The target is a putative pre-16S rRNA nuclease from Candidatus Daviesbacteria.

Target sequence: MKYLGVDFGLKKIGLAISEGSFATPFEVLHIKNKKDALQKILQVVEKEEINEIIMGLPDSGIRFKILKFANKLRLIASVKIVEETLTSHNAKRQMIETGLGKKKRTEEDAYSAALILQDYLDNL

Starting minibinder sequence: SIEAYFERIDRLVEELAAALSGEERVRRLERVLREVLREGDRVFKLAKKAAKASGDPEVERRYKRLKREFWLSFLLLHMKVMELEAAAQ

The two are predicted to dock like this:
Amino acid sequence: MKYLGVDFGLKKIGLAISEGSFATPFEVLHIKNKKDALQKILQVVEKEEINEIIMGLPDSGIRFKILKFANKLRLIASVKIVEETLTSHNAKRQMIETGLGKKKRTEEDAYSAALILQDYLDNL
Amino acid sequence: SIEAYFERIDRLVEELAAALSGEERVRRLERVLREVLREGDRVFKLAKKAAKASGDPEVERRYKRLKREFWLSFLLLHMKVMELEAAAQ
């Protein structure tokens, strides 16, 4: 079973991919619009032979947009939504403070996706 | 401490990177990352079976803690390798 973790955003989408029972950062997609995002994610799903998409649902102002996007994805892929809890948020912040350092990273969204996916994998 | 552990990982990666050429360095470090993760997956699948078979909640908690610590260490190593890759451009 191969999983794709998704950290959805309006301009950037972070992707993580499962390697057995572990999530790894995979890619950050830079998107023009929702159709562009769907196409790029589907290309990854086909190329990497993804069985299931795990999509994070933060407690933020874009929740409705994420749910709409997930529904469109469900027409052509298996999608599960995972609520991002306070515990998940705190773990993410601790990781940034301890390990990533202070420098800007263009790949930060892919690591966020890996945190989302790993939480899912650890609860299977 | 966690900070001391991260500093040891950083130093180790920089020492390995210094021993390799630019492009060869990136390819070898990426392969090491995949091998570390693959072997970790093998080990922790066995540990999961053993922890489950034990029926002991303390053994299960220890397994989960070690798996998380391994995965966090892997992510830090991955971040360092990606930094070296970007600098080589």

All structures and effects described here come from computation, and none has been measured experimentally.

## Mutant 1: positions 67, 78 and 83

The combination K67D, H78V and E83W, all in binder helix 3, is strongly disfavored by the calculation. In the starting design, the first reference, K67 forms a salt bridge with target D122, while H78 lies against target P25 and hydrogen-bonds to Y111. Aspartate reverses the charge and valine cannot make that bond, so either could be costly. The mutant has no reliable placement on the target.

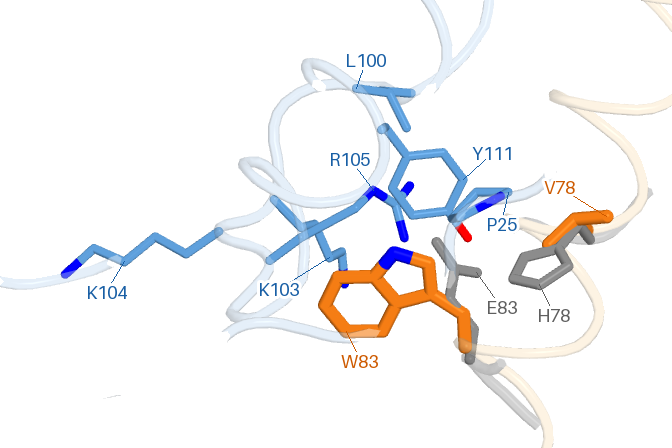
E83W and H78V are overlaid on the earlier pose near target P25, K104 and Y111, with old side chains gray, new ones orange and target residues blue. The close-ups each come from a single predicted structure, whose polar contacts are dashed; a bond that most other predictions lack is treated as absent in the text.

## Mutant 2: positions 2, 70 and 75

Together, I2M, F70E and L75Y are predicted to be highly deleterious. In the reference, I2 meets target T98, F70 meets F22, and L75 meets P25 and M95. A charge beside an aromatic ring or excess bulk at 75 could be responsible, but the modelled pose is too uncertain to say.

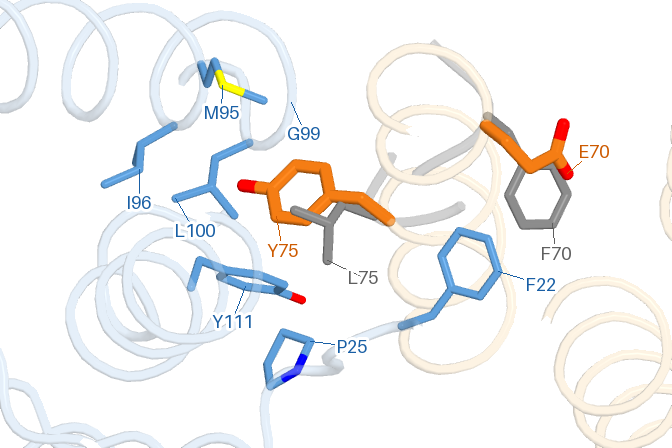
L75Y and F70E are shown with target F22, P25 and M95.

## Mutant 3: position 7

E7R, in helix 1, is computed to be favorable and gives the new reference. Neither side chain touches the target consistently, so the contacts do not explain the gain.

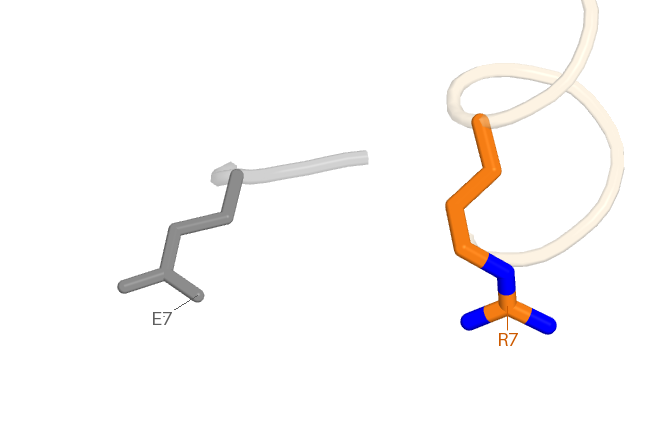
E7R is shown with the old binder overlaid on the new pose and no target residue close enough to draw.

## Mutant 4: positions 37, 40 and 78

The calculation heavily disfavors L37T, G40Q and H78L, and finds no dependable pose. In helix 2 of the reference, L37 covers target E19, F22 and T24, and G40 grazes F22. Threonine offers less nonpolar surface, glutamine needs more room, and leucine cannot reproduce the hydrogen bond from H78 to target Y111. Their separate costs are unknown.

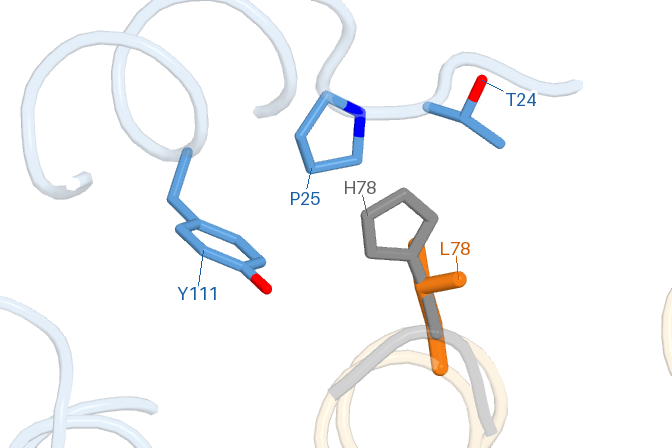
H78L is shown with target T24, P25 and Y111.

## Mutant 5: position 71

W71M is predicted to be neutral, and the reference stands. Tryptophan sits among target F22, A114, L115 and Q118, hydrogen-bonding to Q118 and the A23 backbone. Methionine loses these bonds but occupies much the same site, while binder L75 takes up the contact with L115. Nonpolar filling seems to matter more here than hydrogen bonding.

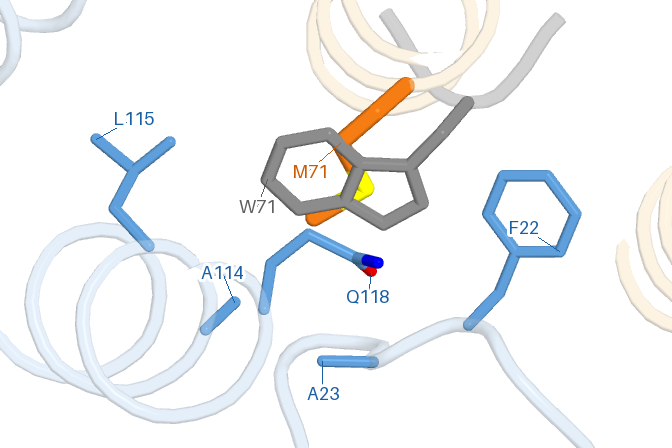
W71M is shown with target F22, A23, A114, L115 and Q118.

## Mutant 6: positions 38, 41 and 67

R38A, D41E and K67R leave predicted binding essentially unchanged and are not retained. Alanine gives up a salt bridge to target E19, and binder L37 also loses touch with that residue. However, E41 still hydrogen-bonds to the target backbone at S21, adding F22, and R67 keeps the salt bridge to D122. The E19 bridge may be dispensable, or its loss offset.

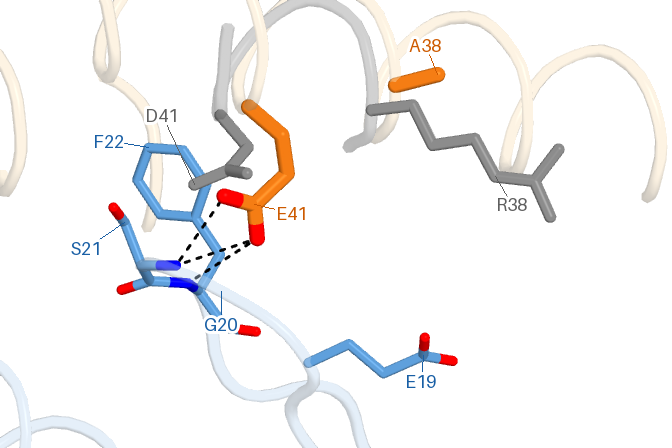
D41E and R38A are shown with target E19, G20, S21 and F22.

## Mutant 7: position 83

On its own, E83W is computed to be neutral and is set aside. Both side chains rest against target K104. This tolerance suggests that the loss in mutant 1 arises mainly at position 67 or 78.

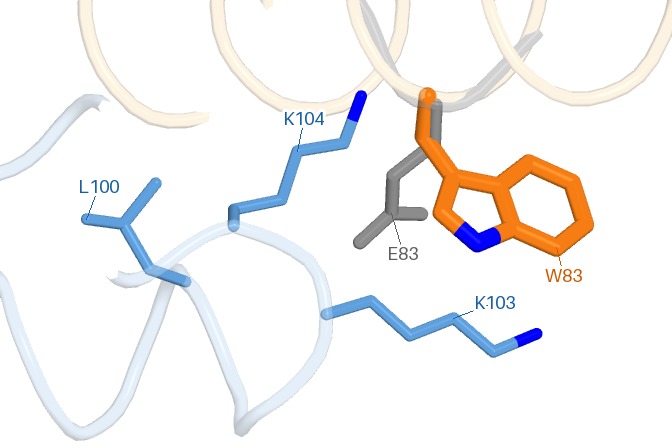
E83W is shown with target L100, K103 and K104.

## Mutant 8: position 82

The M82Q mutant is predicted to bind more weakly. Methionine, late in helix 3, only brushes target K104 and Y111, and glutamine brushes Y111 alone. A nonpolar side chain may suit this edge better, though such faint contacts explain little.

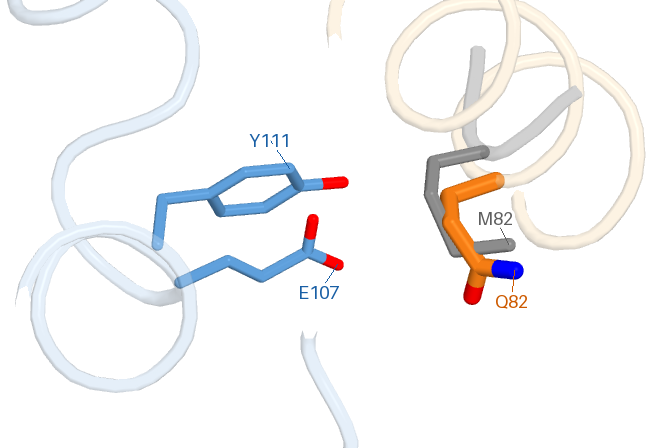
M82Q is shown with target E107 and Y111.

## Mutant 9: position 68

R68S is computed to be unfavorable. Arginine reaches from helix 3 to form salt bridges with target D119 and D122, whereas the short, uncharged serine merely skims K92. Binder K67 also loses its hydrogen bond to the target S21 backbone, and L72 gains contact with K92. The acidic patch appears to reward a long, positively charged partner.

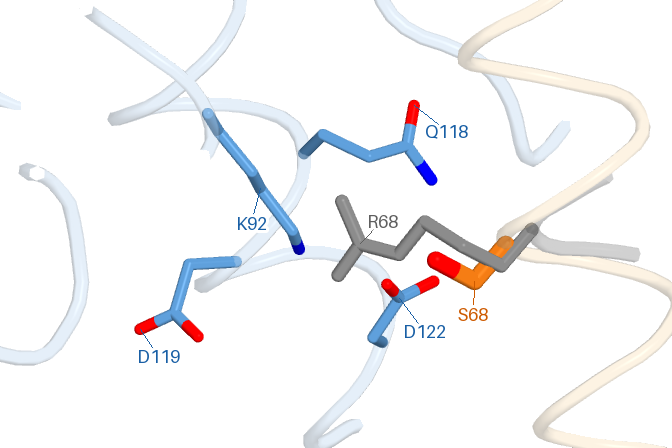
R68S is shown with target K92, Q118, D119 and D122.

## Mutant 10: positions 44, 74 and 75

Combining F44Y, F74H and L75V is predicted to be strongly deleterious. Y44 still meets target F22, and V75 still meets P25 and Y111, but H74 loses phenylalanine's contact with T24. Binder L37 also leaves T24, and H78 trades its hydrogen bond to target Y111 for one to the P25 backbone. Smaller side chains at 74 and 75 may unsettle the packing along helix 3.

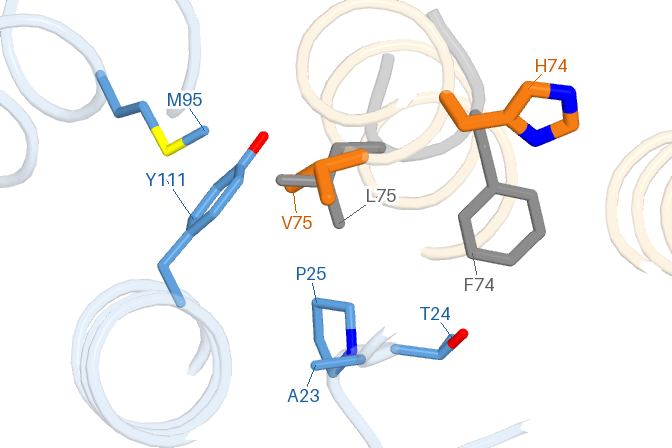
L75V and F74H are shown with target T24, P25 and Y111.

## Mutant 11: positions 37, 41 and 70

With L37K, D41E and F70Y, the design is expected to bind more weakly. Y70 preserves the contact with target F22, and E41 keeps hydrogen bonds to S21. K37, however, loses target E19 and makes only glancing contact with F22 and T24. Since D41E also occurs in neutral mutant 6, lost leucine packing is a plausible cause, although F70Y is not excluded.

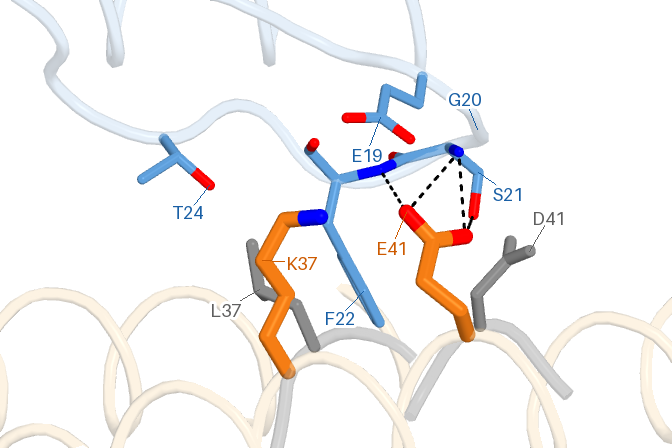
D41E and L37K are shown with target residues E19 to F22 and T24.

## Mutant 12: positions 41, 71 and 74

D41N, W71F and F74Y are jointly predicted to be beneficial, and all three enter the reference. N41 retains the hydrogen bonds to target S21 and adds one to the E19 backbone, as its amide can donate where aspartate only accepts. F71 gives up tryptophan's hydrogen bonds but fits among target F22, A23, A114, L115 and Q118. Y74 stays against target T24 and now hydrogen-bonds to it, while binder L75 shifts from Y111 to L115. No single edit can be credited.

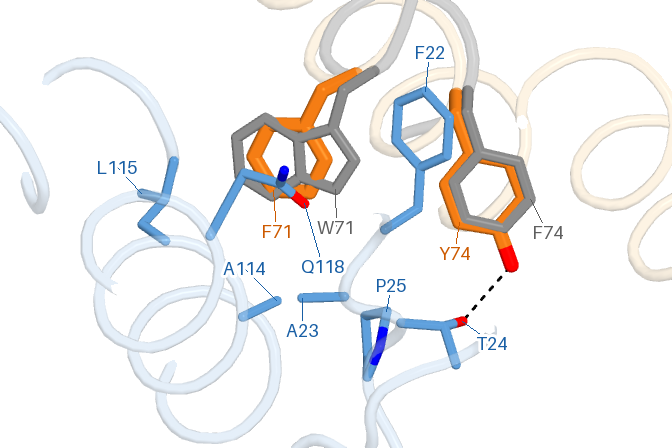
W71F and F74Y are shown with target F22, A23, T24, A114, L115 and Q118.

## Mutant 13: position 76

The calculation disfavors L76Y. Leucine lies against target G99, where the absence of a side chain allows close approach, but tyrosine finds no lasting contact. Binder L37 also loses target T24, and N41 loses G20 and a hydrogen bond to S21, suggesting that the larger ring disturbs how the binder sits.

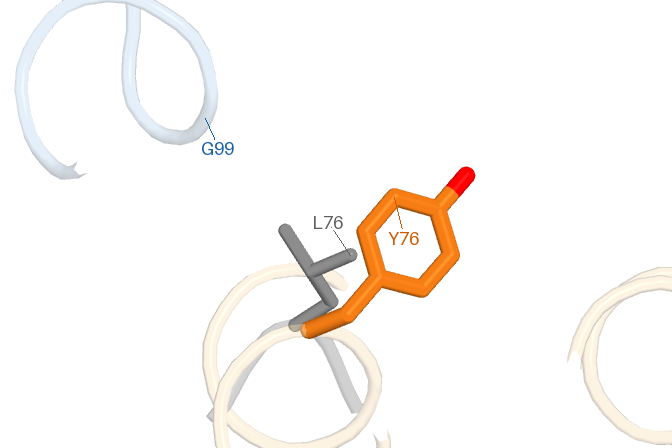
L76Y is shown with target G99.

## Mutant 14: positions 37, 72 and 76

L37H, L72W and L76Y are computed to be very unfavorable. H37 gains a hydrogen bond to the target F22 backbone but leaves E19, and W72 adds target L115 to its contact with M95. Y76 again misses G99, N41 loses hydrogen bonds to target E19 and S21, and R68 loses its salt bridge to D119. The penalty exceeds that of L76Y alone, so the other edits probably add to it.

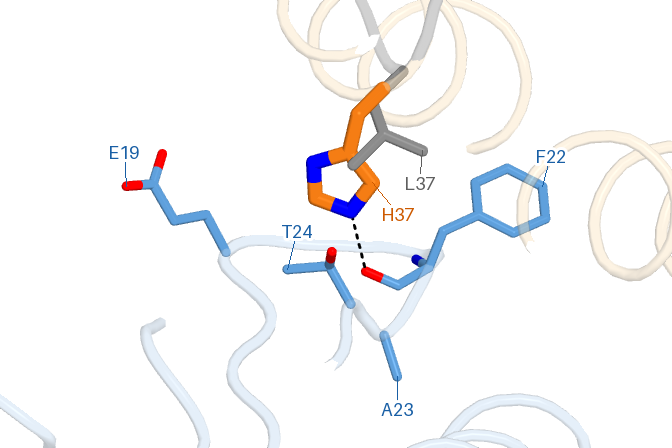
L37H is shown with target E19, F22, A23 and T24.

## Mutant 15: positions 40, 71 and 75

A mutant carrying G40F, F71L and L75Y is predicted to bind far more weakly. F40, like glycine, scarcely reaches target F22, and L71 keeps only Q118. Y75 spreads onto target Y111 and A114 and hydrogen-bonds to the A23 backbone, yet binder R68 loses its bridge to D119. Extra bulk at 75 apparently cannot make up for a poorly filled site at 71, and may itself displace the helix.

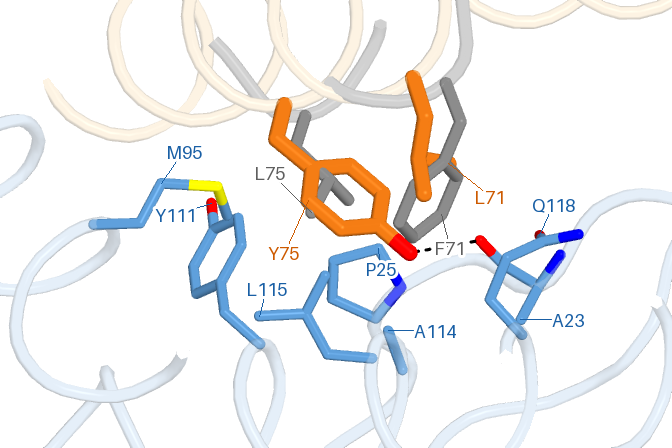
L75Y and F71L are shown with target A23, P25, Y111, A114, L115 and Q118.

## Mutant 16: positions 41, 73 and 83

N41D, S73D and E83G are predicted to be neutral overall and are not carried forward. D41 loses target F22 and the E19 backbone bond but still hydrogen-bonds to S21. Position 73 stays clear of the target, and 83 remains marginal. Tolerance of this reversion hints that the gain in mutant 12 owes more to positions 71 and 74.

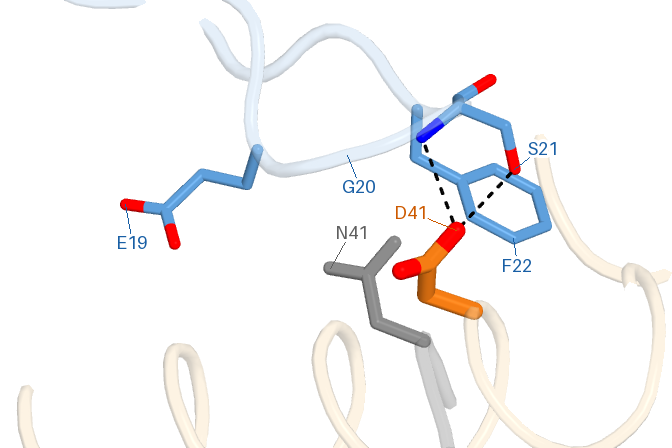
N41D is shown with target E19, G20, S21 and F22.

## Mutant 17: positions 68, 75 and 76

The set R68F, L75F and L76I is sharply disfavored by the calculation. F68 cannot form the salt bridge to target D119, F75 exchanges P25 for Y111, and I76 loses G99. Binder F71 also loses target A23. The result is consistent with the costs of removing R68 or L76 singly.

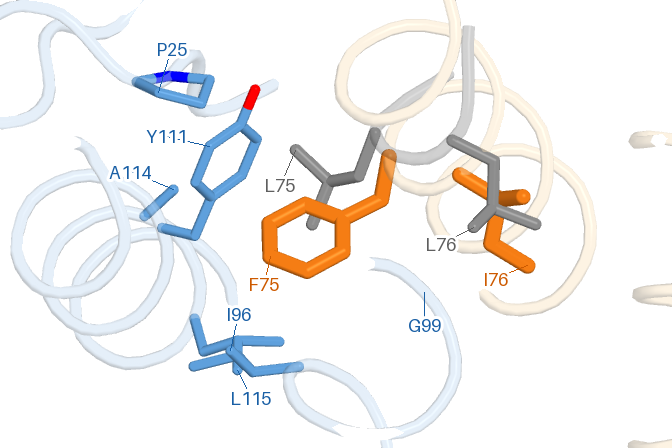
L75F and L76I are shown with target P25, G99, Y111 and L115.

## The resulting design

The best design is mutant 12, which carries E7R, D41N, W71F and F74Y. It has a confidently modelled interface and is predicted to bind much more tightly than the starting design.

Final sequence: SIEAYFRRIDRLVEELAAALSGEERVRRLERVLREVLREGNRVFKLAKKAAKASGDPEVERRYKRLKREFFLSYLLLHMKVMELEAAAQ

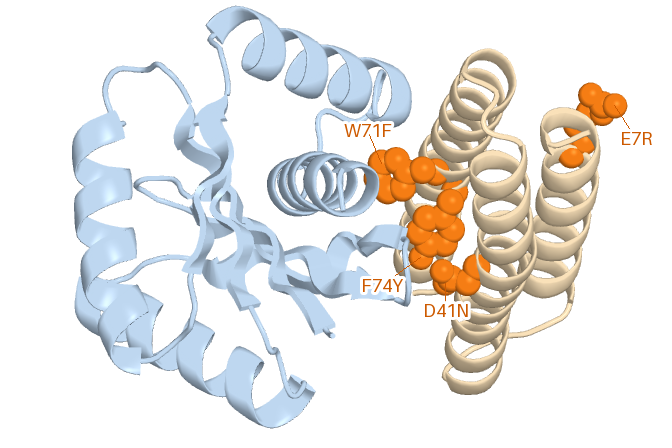
The final complex is shown with the target pale blue, the binder pale orange and the changed side chains as orange spheres.

## What the target asks of a binder

The predictions favor a largely nonpolar surface around target F22, supplied by binder L37, F44, F70 and F71. Position 71 suits a sizeable hydrophobic residue that also reaches target A114 and Q118, and it need not hydrogen-bond. Further along helix 3, the best design places L72 on target M95, L75 on P25 and L115, L76 on G99, and M79 against I96, G99, L100 and Y111.

Polar groups are favored where they have specific partners: asparagine or aspartate at 41 for target S21, tyrosine at 74 for T24, histidine at 78 for Y111, and positive charges at 67 and 68 for D122 and D119. Arginine at 7 is also favored, for reasons the contacts do not reveal, while position 83 appears permissive.

The calculations argue against R68S, L76Y and M82Q individually. They also discourage polar replacements for L37 and any replacement tried for L75 or H78, although that evidence comes only from combined edits.